The target was an antitoxin VbhA domain-containing protein from Pseudomonadaceae.

Target sequence: MTGTQVRQQLLEAEARTWLRKGYTSPERIEELREFIGKKRGSAAVEQLVEEMRRQWGRRRDWLTPGGDGA

Starting nanobody, numbered sequentially along the chain: DVQLVESGGGSVQAGGSLRLSCAASGKTSDIYYMGWFRQAPGKEREGVAAGLVDTPVTYYADSVKGRFTVSLDNAENTVYLQMNSLKPEDTALYYCAAFDSEYPPYEYNDDDDYWGQGTQVTVSS

The two are predicted to dock like this:
């Protein structure tokens, strides 16, 4: 895996982690934008939020009791 | 901006263990991830293991899962790689890598990561 591929895998895994923590509503997403945006800047946080939307759409594949978090 | 210094490489027999360390210095407050890549002669550089600085999220290559453990010490800006059950095919030059959190993670190529000079790991059968 290249550095670009490793970064993409980390982004996907982080998105799933925030979703598991309950960041699944507009209000919670705005909290995340504020918190993460202060650390990473707006371009990076919007990329994370967009990945969270993609992972939420496929949640059946990874969001199960005892499911695979990879 | 960010300087990375690896240590802990060496020679061991198959089945042995090594622990690599990589300390970051300079403009370290904006690091998104730290991790380990390796390159054997005549092969492409490959990702081995990595972790996010701010979130308990890790990546492992399939070939090292269950044998290698990556960990980060954010207070020291240091990433470690514990390598257990080493095999001759783990022989490579191991590089520390880091990426700035100010940039979108997948919109940049490998040349935009920070890289260490590498530390050699040699596993004899």
């Amino acid at each position: 895996m290249t550095g670009t591929q490793v970064r993409q895998q980390l982004l996907e895994a982080e998105a799933r982690t925030w979703l598991r923590k309950g960041y699944t509503s507009p209000e919670r997403i705005e909290e995340l934008r504020e918190f993460i945006g202060k650390k990473r800047g707006s371009a990076a946080v919007e990329q994370l939020v967009e990945e969270m939307r993609r992972q939420w759409g496929r949640r059946r594949d990874w969001l199960t009791p005892g499911g695979d978090g990879a | 901006d960010v300087q990375l210094v690896e240590s802990g490489g060496g020679s061991v027999q198959a089945g042995g263990s090594l622990r690599l360390s990589c300390a970051a210095s300079g403009k370290t407050s904006d690091i998104y991830y730290m991790g380990w890549f390796r390159q054997a002669p005549g092969k492409e550089r490959e990702g081995v293991a990595a972790g996010l600085v701010d979130t308990p999220v890790t990546y492992y290559a399939d070939s090292v899962k269950g044998r290698f453990t990556v960990s980060l010490d954010n207070a020291e800006n240091t990433v470690y790689l514990q390598m257990n059950s080493l095999k001759p095919e783990d022989t490579a030059l191991y590089y520390c890598a880091a990426f700035d959190s100010e940039y979108p993670p997948y919109e940049y190529n490998d040349d935009d990561d920070y890289w260490g000079q590498g530390t050699q790991v040699t596993v004899s059968s």

Nothing here was measured in the laboratory: all structures and effects on binding were computed predictions.

Trial 1 made S101R, Y106F and N109I in CDR3. S101 had grazed the target's K39, R40 and A44, Y106 had rested against Q8, L11 and Q47, and N109 had formed a backbone hydrogen bond to R7. Predicted affinity fell sharply. The variant could not be placed reliably, so the cause was uncertain, though the new arginine may have been repelled by the target's basic K39 and R40.

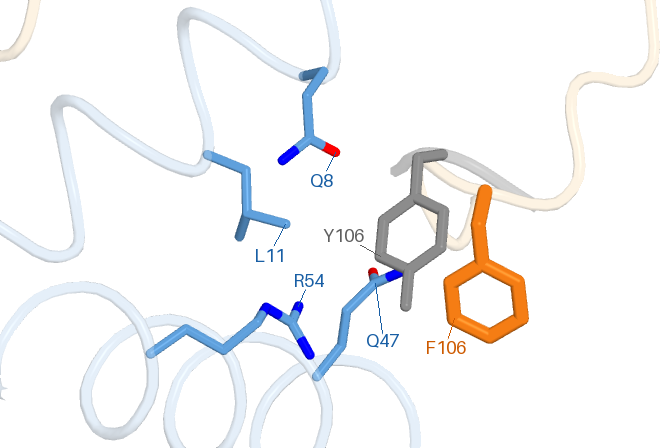
Y106F is shown near target Q8, L11, Q47 and R54, with the old side chain gray, the new one orange and target residues blue. These views use one predicted model apiece and draw its polar contacts as dashes; the text goes by what most predictions agree on, which may be fewer bonds.

Trial 2 tried Y32L in CDR1 and L52D in CDR2. Y32 had lain against the target's R40, and L52 against L10 and E14. The pair was predicted to be very harmful. No dependable pose emerged, but aspartate would plausibly have been a poor neighbor for both the greasy L10 and the acidic E14.

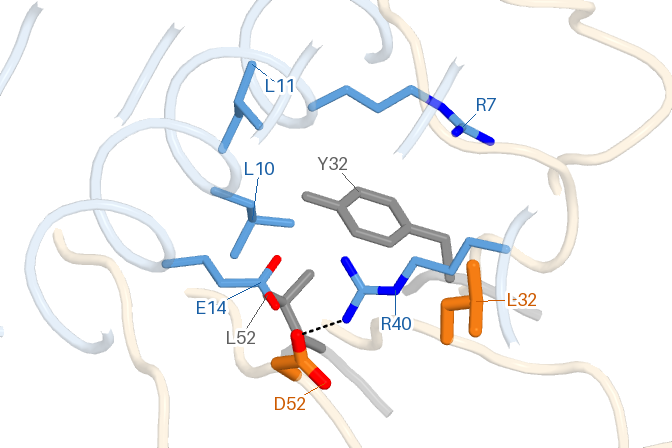
Y32L and L52D are shown with target R7, L10, L11, E14 and R40.

Trial 3 combined P105R, Y108T and D113H in CDR3. All three old residues had engaged the target's R7, P105 and Y108 through backbone hydrogen bonds and D113 through a salt bridge, and Y108 had also bonded to T4. The predicted effect was positive, and this variant became the parent. R105 had no lasting contact, T108 only brushed target T4, and H113 leaned on G3. Elsewhere, binder Y32 gained a hydrogen bond to target E14 and binder Y33 reached V6. These contacts did not readily explain the gain, but the original bonds were evidently dispensable.

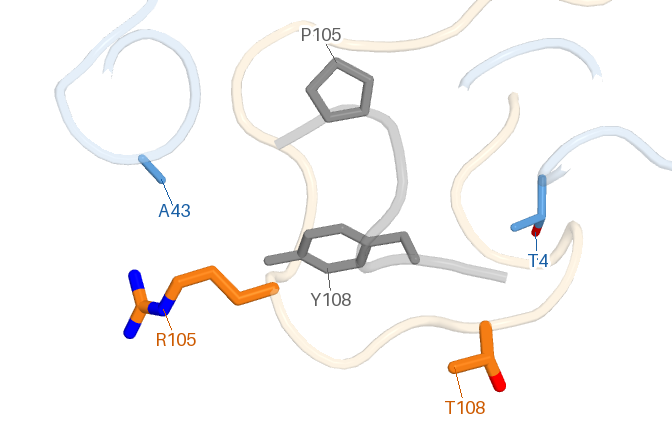
P105R and Y108T are shown near target T4 and A43, with the earlier binder overlaid on the new pose.

Trial 4 introduced A50D and T58L in CDR2. A50 had lightly touched the target's V6 and L10, and T58 had just reached L10. The variant was predicted to bind far worse. Its position on the target was unresolved, although a charge beside those nonpolar side chains may have been costly.

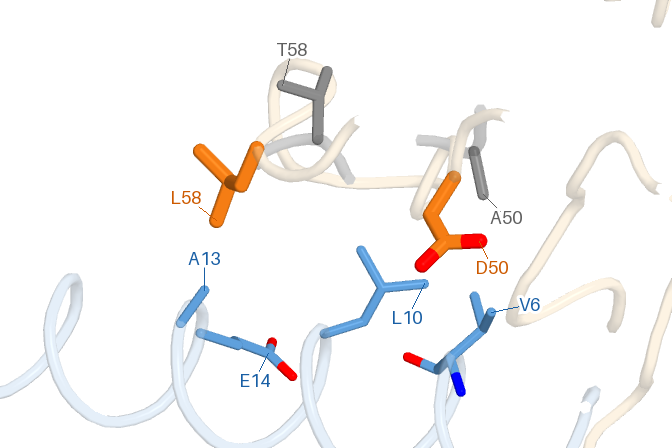
A50D and T58L are shown with target V6, L10, A13 and E14, the variant overlaid on the parent's pose.

Trial 5 made Y33N, Y59F, F99W and S101I. Y33 had covered the target's V6, R7 and L10, while Y59 had stretched across M1, V6, Q9 and L10. F99 had met R7, and S101 had met R40. Together the edits were predicted to diminish binding greatly. Without a trustworthy pose, lost nonpolar cover at position 33 and crowding at 99 or 101 remained only possibilities.

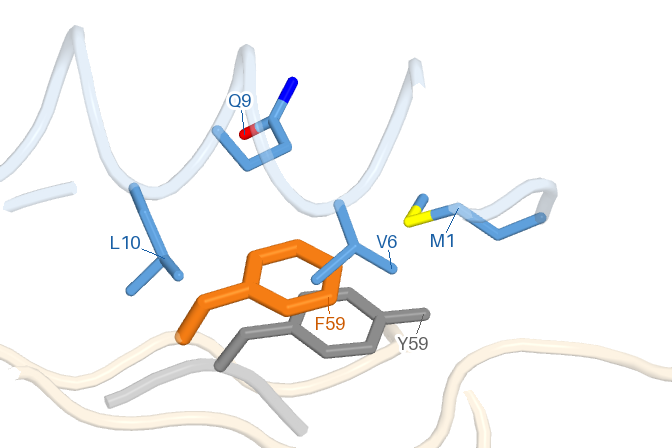
Y59F is shown against target M1, V6, Q9 and L10.

Trial 6 brought together Y32D, T58D, Y59G and F99Y. Y32 had bonded to the target's E14 and touched R40, T58 had skimmed L10, Y59 had covered the patch from M1 to L10, and F99 had adjoined R7. The predicted effect was strongly negative. No clear binding arrangement was found. Glycine would have left the patch under Y59 uncovered, and aspartate at 32 may have repelled target E14.

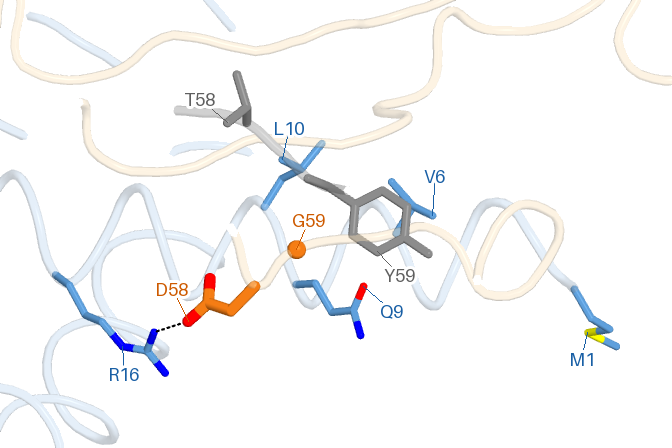
Y59G and T58D are shown with target M1, V6, Q9, L10 and R16.

Trial 7 tested Y32F, A50L, L52I and S101A. Y32 had spanned the target's E14 and R40, A50 had sat at the edge of V6 and L10, L52 had contacted L10 and E14, and S101 had touched R40. Predicted affinity dropped steeply, and the complex could not be modelled with confidence. Mostly conservative edits had still removed the hydroxyls at 32 and 101 and added bulk at 50, any of which might have mattered.

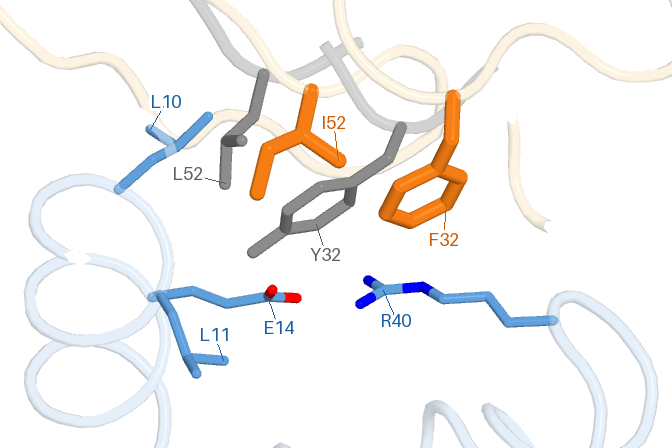
Y32F and L52I are shown near target L10, L11, E14 and R40.

Trial 8 paired T55V in CDR2 with F99L in CDR3. T55 had made only slight contact with the target's E14, and F99 had rested on R7. The edits were predicted to boost binding, and both were carried forward. V55 now reached target W18, while L99 stayed against R7. Replacing threonine's hydroxyl with a methyl probably suited the tryptophan's nonpolar face, though the smaller residue at 99 could also have contributed.

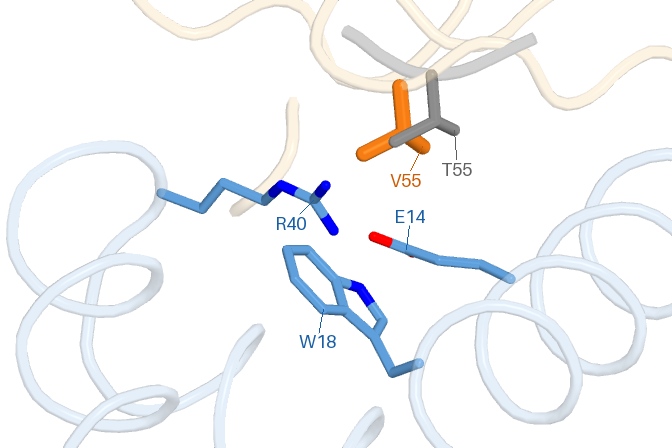
T55V is shown with target E14, W18 and R40.

Trial 9 made Y33I in CDR1 and P104V in CDR3. Y33 had lain over the target's V6, R7 and L10, and P104 had grazed Q47. This variant was predicted to bind much worse. I33 retained only L10, and V104 found no steady partner. Binder Y32 lost its bond to target E14, H113 left G3, and binder D54 came close to the like-charged E14. Uncovering V6 and R7 seemed a likely cost.

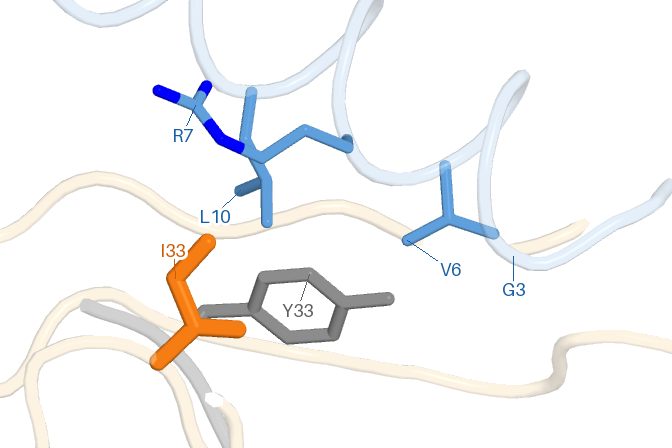
Y33I is shown with target G3, V6, R7 and L10.

Trial 10 applied Y33I and P104V to the same parent, together with G51A in CDR2 and D112F in CDR3. Neither G51 nor D112 had been in regular contact with the target. The combination was predicted to be helpful and became the parent. I33 again touched only target L10, but F112 covered G3, V6 and R7. V104 settled against A43 and A44, R105 reached A43, and binder D110 made backbone hydrogen bonds with T4. The comparison with trial 9 showed that G51A, D112F or both had reversed the outcome. F112 was the likelier cause, since its ring took over surface vacated by Y33 while A51 stayed off the target.

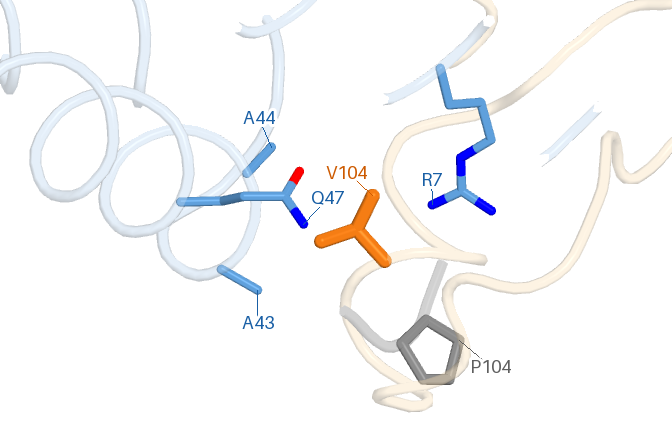
P104V is shown near target R7, A43, A44 and Q47.

Trial 11 tried L52Y, Y59D and D110S. L52 had lain against the target's E14, Y59 across M1, V6, Q9 and L10, and D110 had been hydrogen-bonded to T4. Predicted affinity fell. Y52 touched target L10 and R40 and bonded to E14, and S110 switched its bonding to R7, which binder D111 released. D59 only skimmed Q9 and L10, so the loss of a broad aromatic cover may have outweighed the new contacts.

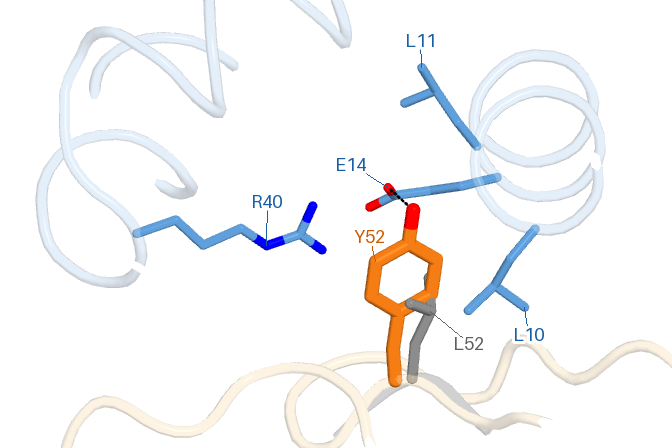
L52Y is shown with target L10, L11, E14 and R40.

Trial 12 made D54W in CDR2 and T108D in CDR3. D54 had sat at the fringe of the target's K39 and R40, and T108 had brushed R7. The edits were predicted to be harmful. Neither new side chain held a contact. Removing an acid near two basic target residues may have cost some electrostatic attraction.

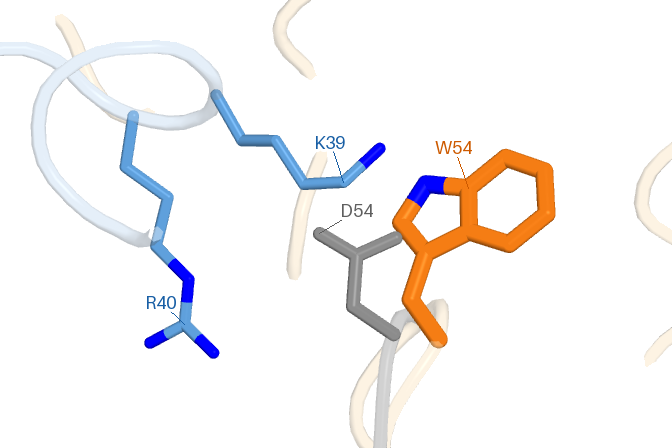
D54W is shown near target K39 and R40.

Trial 13 shortened three CDR3 side chains with N109G, D110G and F112L. N109 had hydrogen-bonded to the target's R7, D110 had made backbone bonds with T4, and F112 had covered G3, V6 and R7. The set was predicted to be harmless but no better, and the parent was kept. Both glycines bonded to T4 through the backbone, and L112 retained only R7. Main-chain bonding needs no particular side chain, which may explain the tolerance.

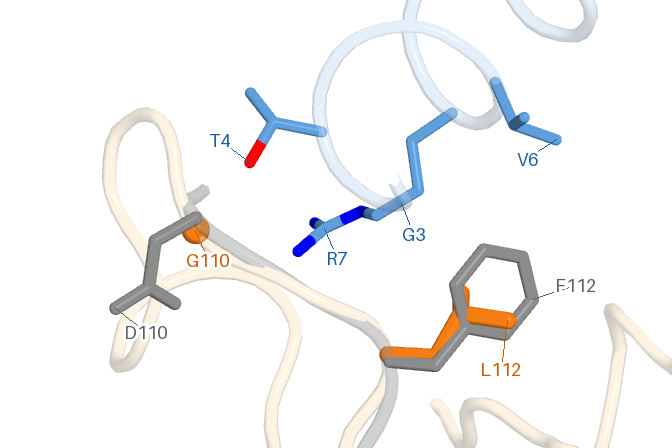
D110G and F112L are shown with target G3, T4, V6 and R7.

Trial 14 combined Y32R, Y59E, N109L and D110E. Y32 had rested on the target's R40, Y59 had covered M1, V6, Q9 and L10, N109 had bonded to R7, and D110 to T4. The predicted effect was negative. R32 bonded to the backbone of target K39, and E110 kept the T4 bonds, but L109 hardly reached R7. E59 touched Q9, L10 and A13 and formed a salt bridge with R16 while leaving M1 and V6. An exposed ion pair was perhaps a poor exchange for nonpolar contact.

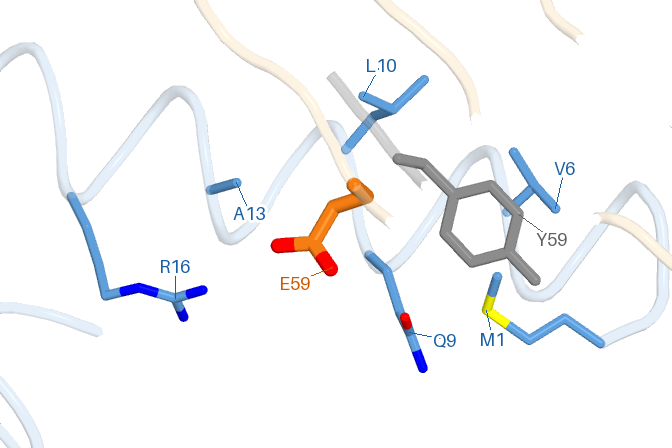
Y59E is shown with target M1, V6, Q9, L10, A13 and R16.

Trial 15 introduced I33R and S101M. I33 had touched the target's L10, and S101 had nestled against R40 and hydrogen-bonded to its backbone. The pair was predicted to diminish binding severely. No reliable pose was obtained. Arginine probably suited neither L10 nor the nearby R7 of the target, and methionine could not have supplied serine's hydroxyl.

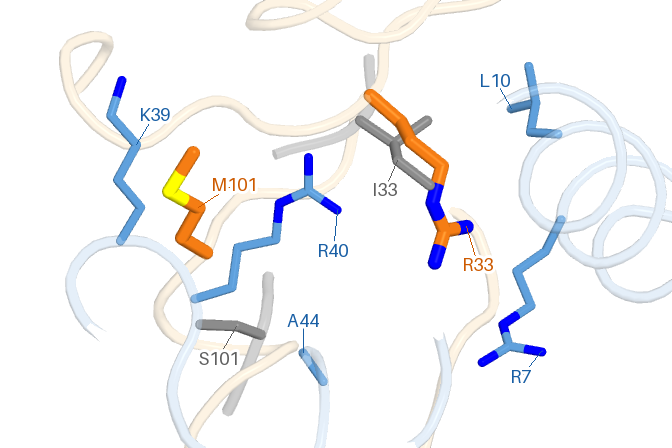
S101M and I33R are shown with target R7, L10, K39, R40 and A44.

Trial 16 made L52H, V55L and Y103D. L52 had contacted the target's E14, V55 had contacted E14 and W18, and Y103 had only grazed R7. Predicted affinity rose, and the variant became the parent. H52 hydrogen-bonded to both E14 and R40, as befits a ring that can donate and accept, and the longer L55 added T17. D103 lay against target G41 and bonded to S42 and the backbone of S42 and A43, at the start of a helix, where free amide groups welcome a carboxylate. Binder S101 also gained a backbone bond with G41, and Y106 one with R7. Any of the three edits could have driven the gain.

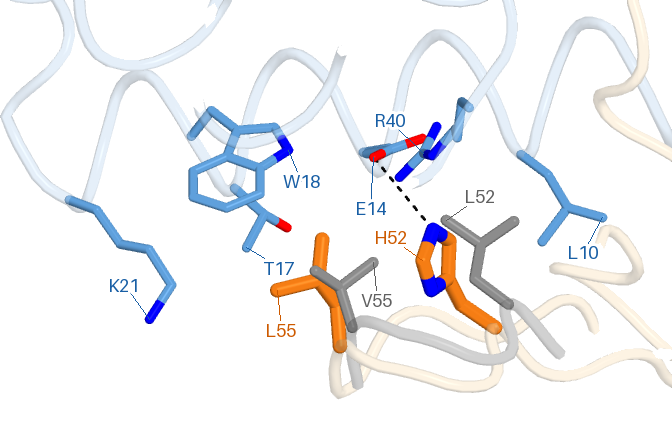
V55L and L52H are shown with target L10, E14, T17, W18, K21 and R40.

Trial 17 tested L55F, V57G, L99F and S101R. L55 had lain on the target's E14, T17 and W18, V57 on A13, E14 and T17, and L99 on R7, while S101 had touched R40 and bonded to G41. The variant was predicted to bind far worse. F55 shifted to target F35, I36, K39 and R40, G57 kept only faint contacts, and F99 stayed on R7. R101 merely brushed K39. Binder H52 lost its bond to E14, and D103 its hold on G41 and the S42 backbone, suggesting that the changes in size had unsettled both loops.

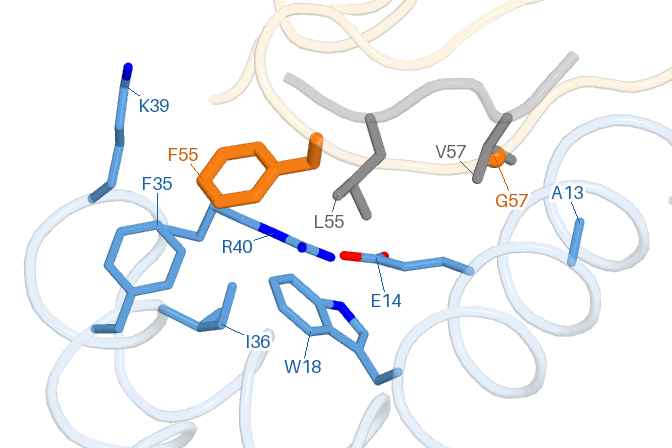
L55F and V57G are shown with target A13, E14, W18, F35, I36, K39 and R40.

The best design was that of trial 16, which was predicted to bind far better than the start, with a confidently modelled interface. It carried Y33I, G51A, L52H, T55L, F99L, Y103D, P104V, P105R, Y108T, D112F and D113H.

Final sequence: DVQLVESGGGSVQAGGSLRLSCAASGKTSDIYIMGWFRQAPGKEREGVAAAHVDLPVTYYADSVKGRFTVSLDNAENTVYLQMNSLKPEDTALYYCAALDSEDVRYETNDDFHYWGQGTQVTVSS

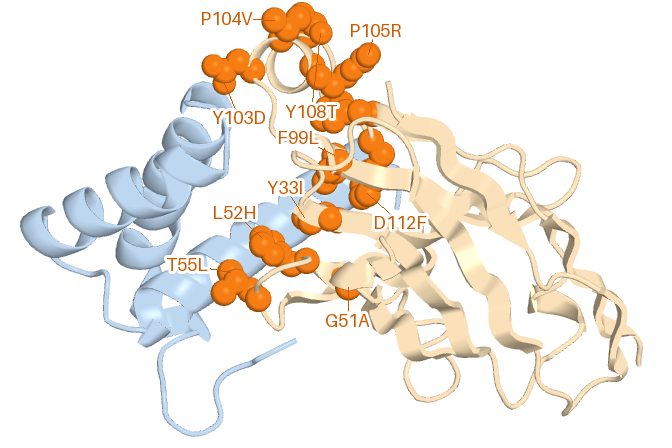
The final complex is shown with the target pale blue, the binder pale orange and the side chains that differ from the start as orange spheres.

The predictions favored nonpolar cover along the target's first helix. Binder F37 and F112 lay over G3 and V6, I33 over L10, and Y59 across M1 to L10, while the aliphatic L55 and V57 continued the cover from A13 to W18. Target R7 was held by L99, F112 and hydrogen bonds from CDR3, many through the backbone, and did not require the original salt bridge. Polar side chains were favored where they had precise partners: histidine at 52 between target E14 and R40, a small serine at 101 beside R40 and G41, and aspartate at 103 against S42 and A43.

The predictions argued against replacing the binder's Y32, Y59 or S101, enlarging A50, putting charges beside target V6 and L10, or shrinking Y33 without other cover for V6 and R7. Because edits always came in groups, these preferences were inferences from combinations rather than isolated effects.